# Redesigning a nanobody against a winged helix-turn-helix regulator

The target is a winged helix-turn-helix transcriptional regulator from Eubacteriales.

Target sequence: MVIIYHLSESHVLRFSELKRKMPQITEANLTKELRTLEAYGLIHWEVYREVPPRVEYSLTSIGTKFIPVLEAFETWALEYEAAQIESQS

Starting nanobody: QVQLQESGGGLVQAGGSLRLSCKASGITSIILLMTWYRQAPGKERELVALILDDGRTQTVDSVKGRFTISRDNVQNTVYLEMNNLKPEDTAVYYCNALILRTDENYWGQGTQVTVSS

The two are predicted to dock like this:
């Protein structure tokens, strides 16, 4: 969920800014990931009605609250990997 | 080169209907957003309606229920169906396309809509 961390760090990003932060991801896959996150209610897109228009992405309230859950999972995953390495040796 | 071409403007009696079209050419990326703006004499350019590449739309309250935006992603064309036209709808209507990959905006030249009472 690298997209969520980028949005928490920068608050608001355009598609091109996200793409630059994740150069290995394709345009098609980034678009698909963003739509999945929107469908789950974790991110929001906003159209700004200025001239010319722009579109920006940000975390929803529940998307922001998901960050501690991701951090806890990452901590658990590191402990799990360490346990597996010890069992192999 | 991305180019936008509007058509369908003209003179119409109040209560009448018009359909505007805007065709985009030179497209090499997804057009994230297509938007209709309008500018009446002596006023600032204002948003009328927008449509995302997945078909979601937004329309300003002053034209809601009278104007409908749609798009054809195969032909890269956006439409504005204008019904129950009023003299206050008189303006030059401009099409805008926002290109996903580059975040660049492109404008058409505009098409005049004139609604007589």
């Amino acid at each position: 969920m690298v997209i969520i961390y980028h949005l928490s760090e920068s608050h608001v990003l355009r598609f091109s800014e996200l793409k630059r932060k994740m150069p290995q991801i394709t345009e098609a896959n980034l678009t698909k990931e963003l739509r999945t996150l929107e469908a789950y209610g974790l991110i929001h897109w906003e159209v700004y009605r200025e001239v010319p228009p722009r579109v920006e992405y940000s975390l929803t309230s529940i998307g922001t609250k998901f960050i501690p859950v991701l951090e806890a999972f990452e901590t658990w995953a590191l402990e799990y990997e360490a346990a597996q390495i010890e069992s192999q040796s | 080169q991305v180019q936008l071409q509007e058509s369908g403007g003209g003179l119409v009696q109040a209560g009448g209907s018009l359909r505007l079209s805007c065709k985009a050419s030179g497209i090499t990326s997804i057009i994230l957003l297509m938007t209709w703006y309008r500018q009446a004499p002596g006023k600032e350019r204002e948003l009328v309606a927008l449509i995302l590449d997945d078909g979601r739309t937004q329309t300003v309250d002053s034209v809601k229920g009278r104007f409908t935006i749609s798009r054809d992603n195969v032909q890269n064309t956006v439409y504005l169906e204008m019904n129950n036209l009023k003299p206050e709808d008189t303006a030059v209507y401009y099409c805008n396309a926002l290109i996903l990959r580059t975040d660049e905006n492109y404008w058409g030249q505009g098409t005049q809509v004139t609604v007589s009472s």

Every structure and every outcome below is computed, not measured, and real binding may differ.

## CDR2 beside Trp45

The first design changes leucine 52 to alanine, counting residues sequentially along the chain. It ranks better than the starting design and becomes the template, the version that later designs build on. Leu52 sits in CDR2, packed against the target's Trp45. Ala52 still touches that tryptophan with a much smaller side chain, so perhaps leucine was bulkier than this spot needs.

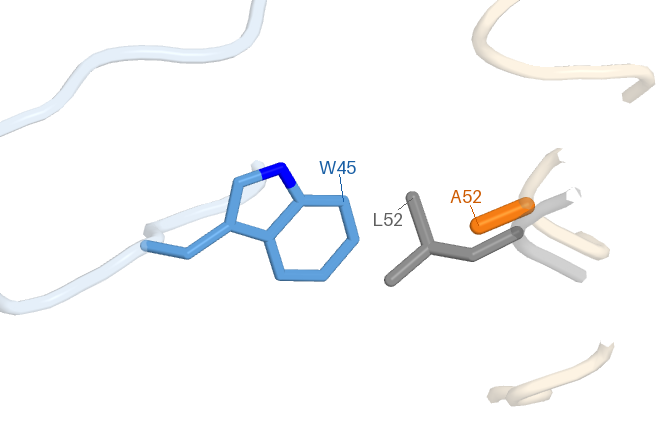
Close-up of leucine 52 to alanine beside the target's Trp45, with the old side chain in gray, the new one in orange and the target in blue. Dashes in these pictures mark polar contacts in a single prediction; the text follows the consensus of the predictions, so the two can differ.

## CDR1 and CDR3 around Glu27

The next design combines isoleucine 30 to serine and threonine 35 to valine in CDR1 with leucine 100 to serine and arginine 101 to leucine in CDR3. The predicted effect is positive, and this becomes the template. Ile30 made little contact with the target's Glu27, whereas Ser30 hydrogen-bonds to it through both backbone and side chain. Ser100 keeps its contact with Phe15 but no longer packs on Glu27. Leu101 gives up arginine's salt bridge with Glu27 and rests on Lys19 and Glu27 instead. Residue 35 stays at the margin, near Pro53. Polar Ser30 plausibly suits the charged Glu27 better than isoleucine did, but the mutations came together, so none can claim the gain.

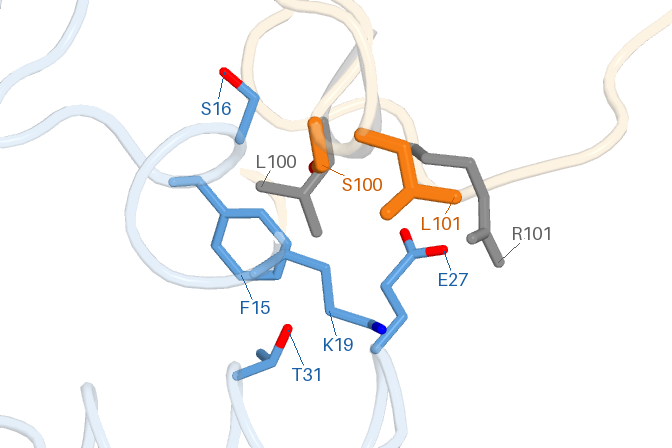
Close-up of leucine 100 to serine and arginine 101 to leucine, with the target's Phe15, Ser16, Lys19, Glu27 and Thr31.

## CDR2 near Arg49 and Arg35

Threonine 59 to alanine, in CDR2, ranks about the same, and the template stays. Thr59 only just reaches the target's Arg49, and so does Ala59. With so little contact at stake, the side chain here probably matters little.

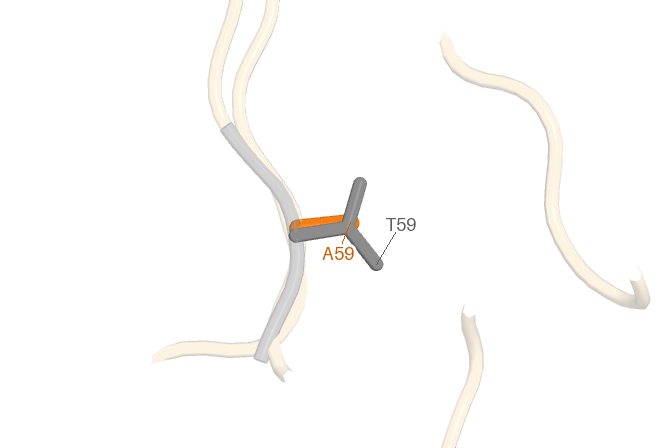
Close-up of threonine 59 to alanine, where no target residue is close enough to be drawn.

Aspartate 54 to asparagine, also in CDR2, is expected to be a weaker binder than the template, which is kept. Asn54 still lies against the target's Arg35, as Asp54 did, but it is neutral. Neighboring Asp53 also loses its salt bridge with Arg35, making a backbone hydrogen bond to it instead. The likely cost is negative charge facing a positive arginine.

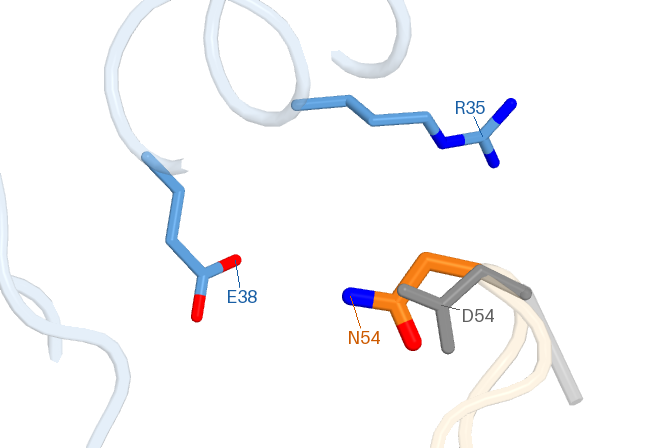
Close-up of aspartate 54 to asparagine, with the target's Arg35 and Glu38.

## CDR3 at Pro53 and CDR1 at Val55

In CDR3, asparagine 96 to proline brings a large predicted loss, so the template is unchanged. Asn96 packs on the target's Pro53; Pro96 has no lasting contact with the target. The disturbance spreads: Trp107 loses its packing on Pro52, and Leu32 shifts from Val55 to Phe15. Proline's ring restricts the backbone, which may force this loop into a less suitable shape.

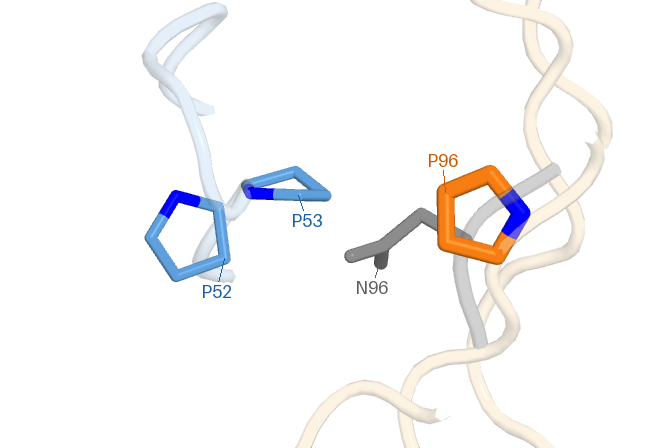
Close-up of asparagine 96 to proline, with the target's Pro52 and Pro53.

Leucine 32 to isoleucine, in CDR1, makes no clear difference in the ranking, and the template remains. Leu32 packs on the target's Val55; Ile32 does too, and also reaches Phe15. Asp103 gains contact with Ser16 as well, yet the prediction hardly moves. The two side chains are alike in size and greasiness, which may be why.

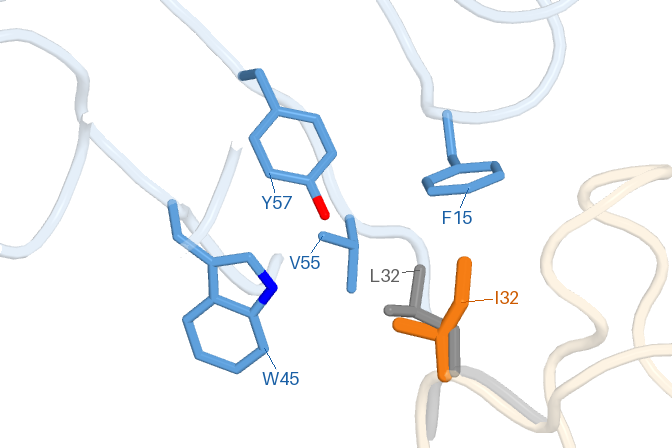
Close-up of leucine 32 to isoleucine, with the target's Phe15, Trp45, Val55 and Tyr57.

## All three loops at once

One design joins threonine 28 to serine in CDR1, alanine 52 to phenylalanine in CDR2, and serine 100 to leucine and asparagine 105 to aspartate in CDR3. It ranks far worse than the template, which stays in place. Residue 28 has no steady contact with the target before or after. Phe52 still packs on Trp45, Leu100 adds Val55 to its contact with Phe15, and Asp105 stays on Pro52. Elsewhere, Gln58 loses its hydrogen bond to Arg49. A bulky ring at position 52 may be unwelcome where alanine did well, but this combination cannot single it out.

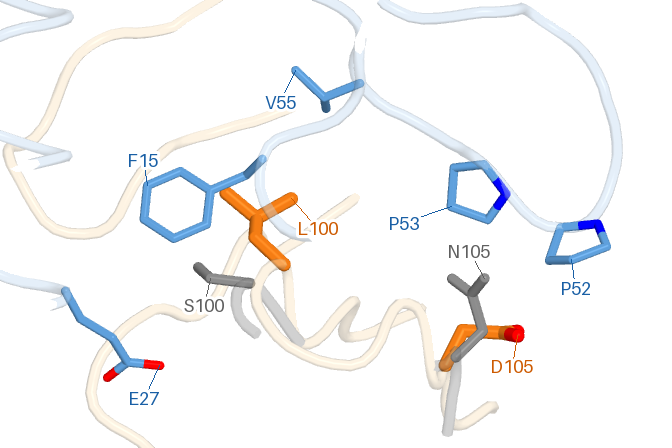
Close-up of serine 100 to leucine and asparagine 105 to aspartate, with the target's Phe15, Glu27, Pro52, Pro53 and Val55.

Another combines serine 30 to tyrosine and leucine 33 to isoleucine in CDR1 with threonine 102 to phenylalanine and aspartate 103 to serine in CDR3. The predicted effect is strongly negative, and the template is kept. Tyr30 packs on the target's Thr31 and loses serine's hydrogen bonds to Glu27. Ile33 trades Val47 for Trp45 and Val55 while holding on to Pro53. Phe102, like Thr102, scarcely meets Ser16. Ser103 hydrogen-bonds to Ser16 and, through its backbone, to Arg14, but has no negative charge to offer that arginine. The lost hydrogen bonds and the lost charge are both plausible costs, and they cannot be separated here.

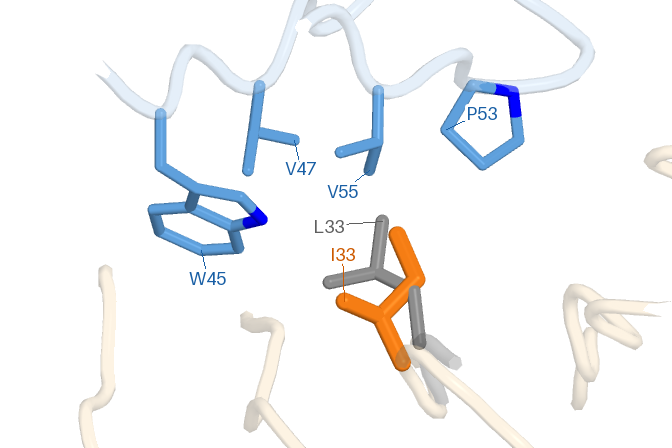
Close-up of leucine 33 to isoleucine, with the target's Trp45, Val47, Pro53 and Val55.

## Arg35 again, then Phe15

Aspartate 54 to glutamine ranks lower than the template, which carries on. Gln54 still packs on the target's Arg35, Ser29 gains a hydrogen bond to Glu27, and Leu33 picks up Val55, yet the loss stands. As with asparagine, the side chain is neutral, again suggesting that aspartate's charge matters beside Arg35.

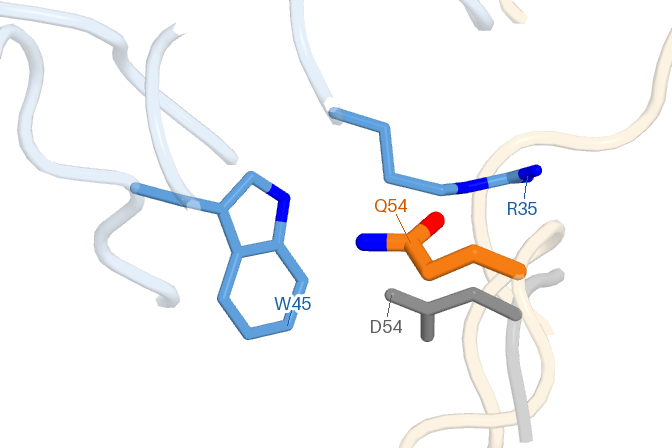
Close-up of aspartate 54 to glutamine, with the target's Arg35 and Trp45.

Serine 100 to leucine, now tested alone in CDR3, ranks level with the template, which is retained. Leu100 packs on the target's Phe15 and Glu27, and Leu101 also reaches Phe15, but Ser30 loses its backbone hydrogen bond to Glu27. Gains and losses may roughly cancel. On its own, then, leucine here does not account for the large loss seen when it was combined with other mutations.

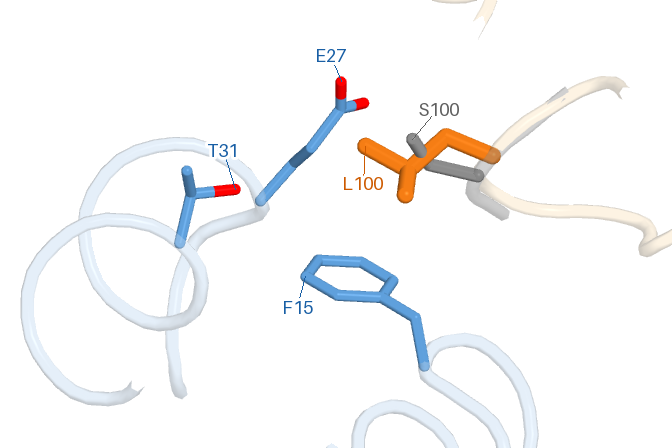
Close-up of serine 100 to leucine, with the target's Phe15, Glu27 and Thr31.

## Arg56 and its surroundings

The next design carries valine 35 to isoleucine in CDR1, arginine 56 to glutamine in CDR2, and leucine 98 to phenylalanine and aspartate 103 to glutamine in CDR3. A large loss is predicted, and the template stands. In the template, Arg56 pairs with the target's Glu38 and packs on Trp45, Leu98 covers Arg54 and Val55, and Asp103 meets Arg14 and Ser16. The model finds no reliable placement for the new version, so there are no new contacts to explain the result. Two charged side chains have become neutral, which may contribute.

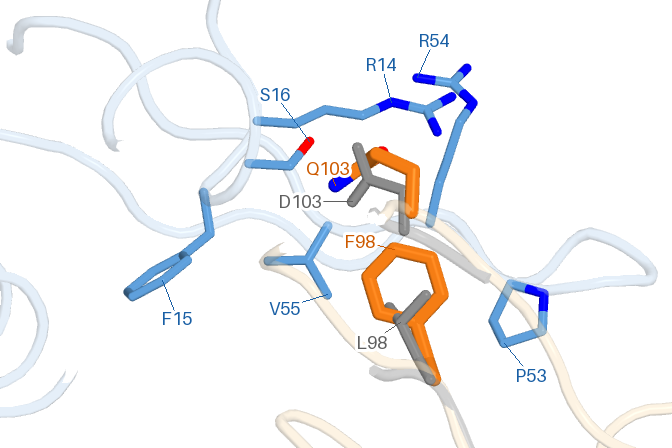
Close-up of leucine 98 to phenylalanine and aspartate 103 to glutamine, laid onto the earlier design's pose, with the target's Arg14, Phe15, Ser16, Pro53, Arg54 and Val55.

Arginine 56 to serine isolates that CDR2 position, and it is expected to be a weaker binder; the template does not change. Ser56 loses the salt bridge with the target's Glu38 and nearly all contact with Trp45. It also leaves Asp54 close to Glu38, negative beside negative. A long, positive side chain seems to suit this spot better than a short, neutral one.

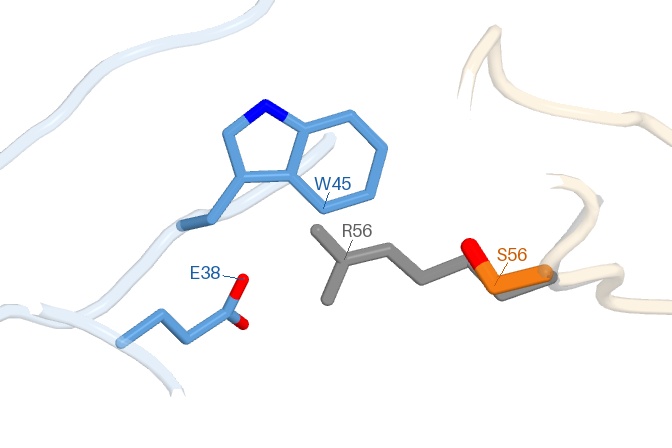
Close-up of arginine 56 to serine, with the target's Trp45 and Glu38.

## Across the wider interface

Here leucine 33 to threonine in CDR1 and glutamine 58 to leucine in CDR2 join serine 100 to asparagine and leucine 101 to glutamate in CDR3. The design ranks far below the template, which is kept. Thr33 loses its packing on the target's Val47 and Pro53, and Leu58 loses glutamine's hydrogen bond to Arg49. Asn100 keeps Phe15 and gains a hydrogen bond to Glu27, but Glu101 sets a negative charge against that same residue. Repulsion there is a likely contributor, though not an isolated one.

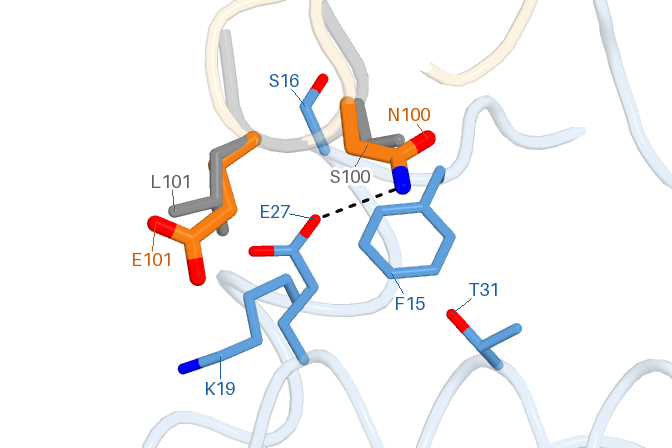
Close-up of serine 100 to asparagine and leucine 101 to glutamate, with the target's Phe15, Ser16, Lys19, Glu27 and Thr31.

Leucine 32 to asparagine in CDR1 is combined with leucine 50 to histidine, arginine 56 to glutamate and glutamine 58 to methionine in CDR2. The predicted loss is large, and the template holds. It has Leu32 on the target's Val55, Leu50 on Val47, Arg56 paired with Glu38, and Gln58 hydrogen-bonded to Arg49. No dependable pose emerges for the new design. Glutamate 56 would bring negative charge toward Glu38, a plausible part of the problem.

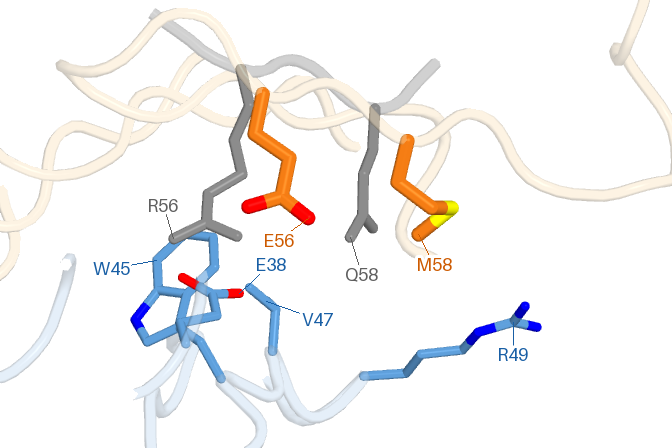
Close-up of arginine 56 to glutamate and glutamine 58 to methionine, with the target's Glu38, Trp45, Val47 and Arg49.

Another set pairs serine 29 to glutamate in CDR1 with leucine 50 to isoleucine and aspartate 53 to histidine in CDR2, and asparagine 105 to lysine in CDR3. It too ranks far worse, leaving the template as it was. There, Ser29 lies near the target's Glu27, Leu50 packs on Val47, Asp53 forms a salt bridge with Arg35, and Asn105 packs on Pro52. The mutated complex cannot be placed with confidence. Adding negative charge near Glu27 and removing it near Arg35 both look unfavorable, but neither is tested alone.

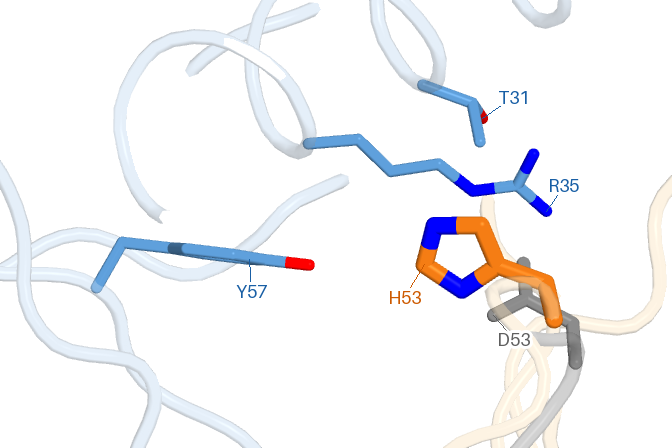
Close-up of aspartate 53 to histidine, with the target's Thr31, Arg35 and Tyr57.

## Lys19, Glu27 and Phe15

Leucine 101 to lysine, in CDR3, is predicted to be neither better nor worse in any clear way, and the template stays. Leu101 packs on the target's Lys19 and Glu27; Lys101 only grazes Ser16 and Glu27, while Asp103 gains contact with Ser16. Lysine's charge could favor Glu27 but not Lys19, which may leave little net change.

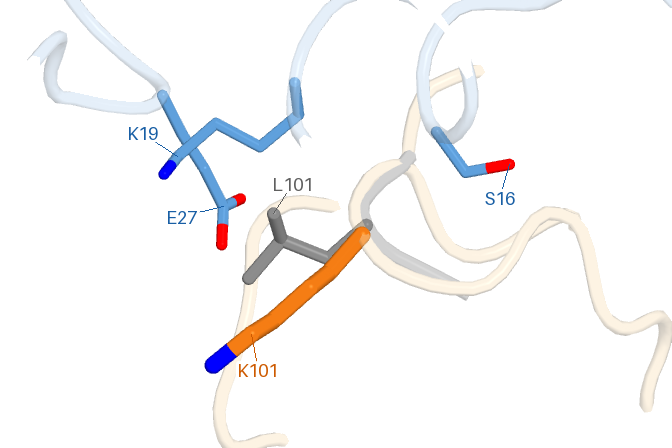
Close-up of leucine 101 to lysine, with the target's Ser16, Lys19 and Glu27.

Leucine 32 to glutamine, in CDR1, ranks higher than the template and replaces it. Gln32 leaves the target's Val55 and packs on Phe15. Around it, Ser29 gains a hydrogen bond to Glu27, and the Asp103 side chain gains hydrogen bonds to the backbone of Phe15 and Ser16, while Leu101 lets go of Lys19. The added polar contacts may help, but similar ones appear in designs that did not improve, so the cause remains open.

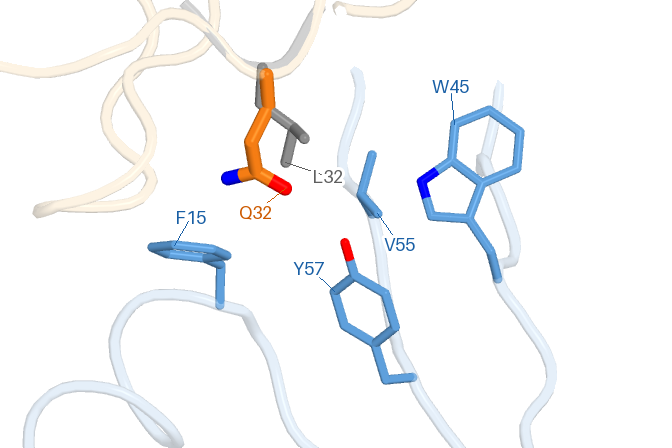
Close-up of leucine 32 to glutamine, with the target's Phe15, Trp45, Val55 and Tyr57.

This last design is the best overall, and it ranks far better than the starting nanobody.

Final nanobody: QVQLQESGGGLVQAGGSLRLSCKASGITSSIQLMVWYRQAPGKERELVALIADDGRTQTVDSVKGRFTISRDNVQNTVYLEMNNLKPEDTAVYYCNALISLTDENYWGQGTQVTVSS

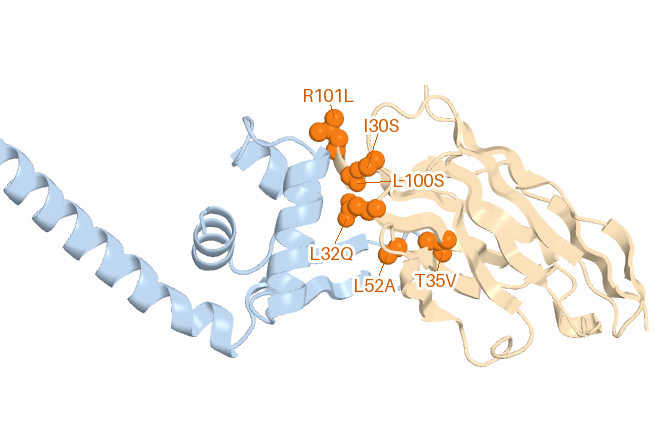
The whole final complex, with the target in pale blue, the binder in pale orange, and the side chains that differ from the start as orange spheres.

## What this target wants from a binder

The predictions favor matching charge first. Arg35 wants negative side chains: both neutral replacements at position 54 rank worse, and Asp53 makes a salt bridge with the same arginine. Position 56 wants a long, positive side chain that can pair with Glu38 and lie on Trp45; serine alone is worse there. Near Glu27, small polar residues such as Ser29 and Ser30 fit well, and added negative charge is best avoided, though glutamate was tried only in combinations. Asp103 likewise looks worth keeping near Arg14 and Ser16, with the same caveat.

Shape comes next. Beside Trp45, position 52 favors small alanine over leucine, and phenylalanine appears only in a failed combination. Asn96 should stay next to Pro53, and proline should be avoided there. Leu33 and Leu50 give greasy contact with Val47, but their replacements were never tested singly.

Some positions are forgiving. Residue 59 accepts threonine or alanine, residue 100 serine or leucine, and residue 101 leucine or lysine. At position 32, leucine and isoleucine rank alike and glutamine ranks better, while asparagine remains unresolved because it was tried only alongside other mutations.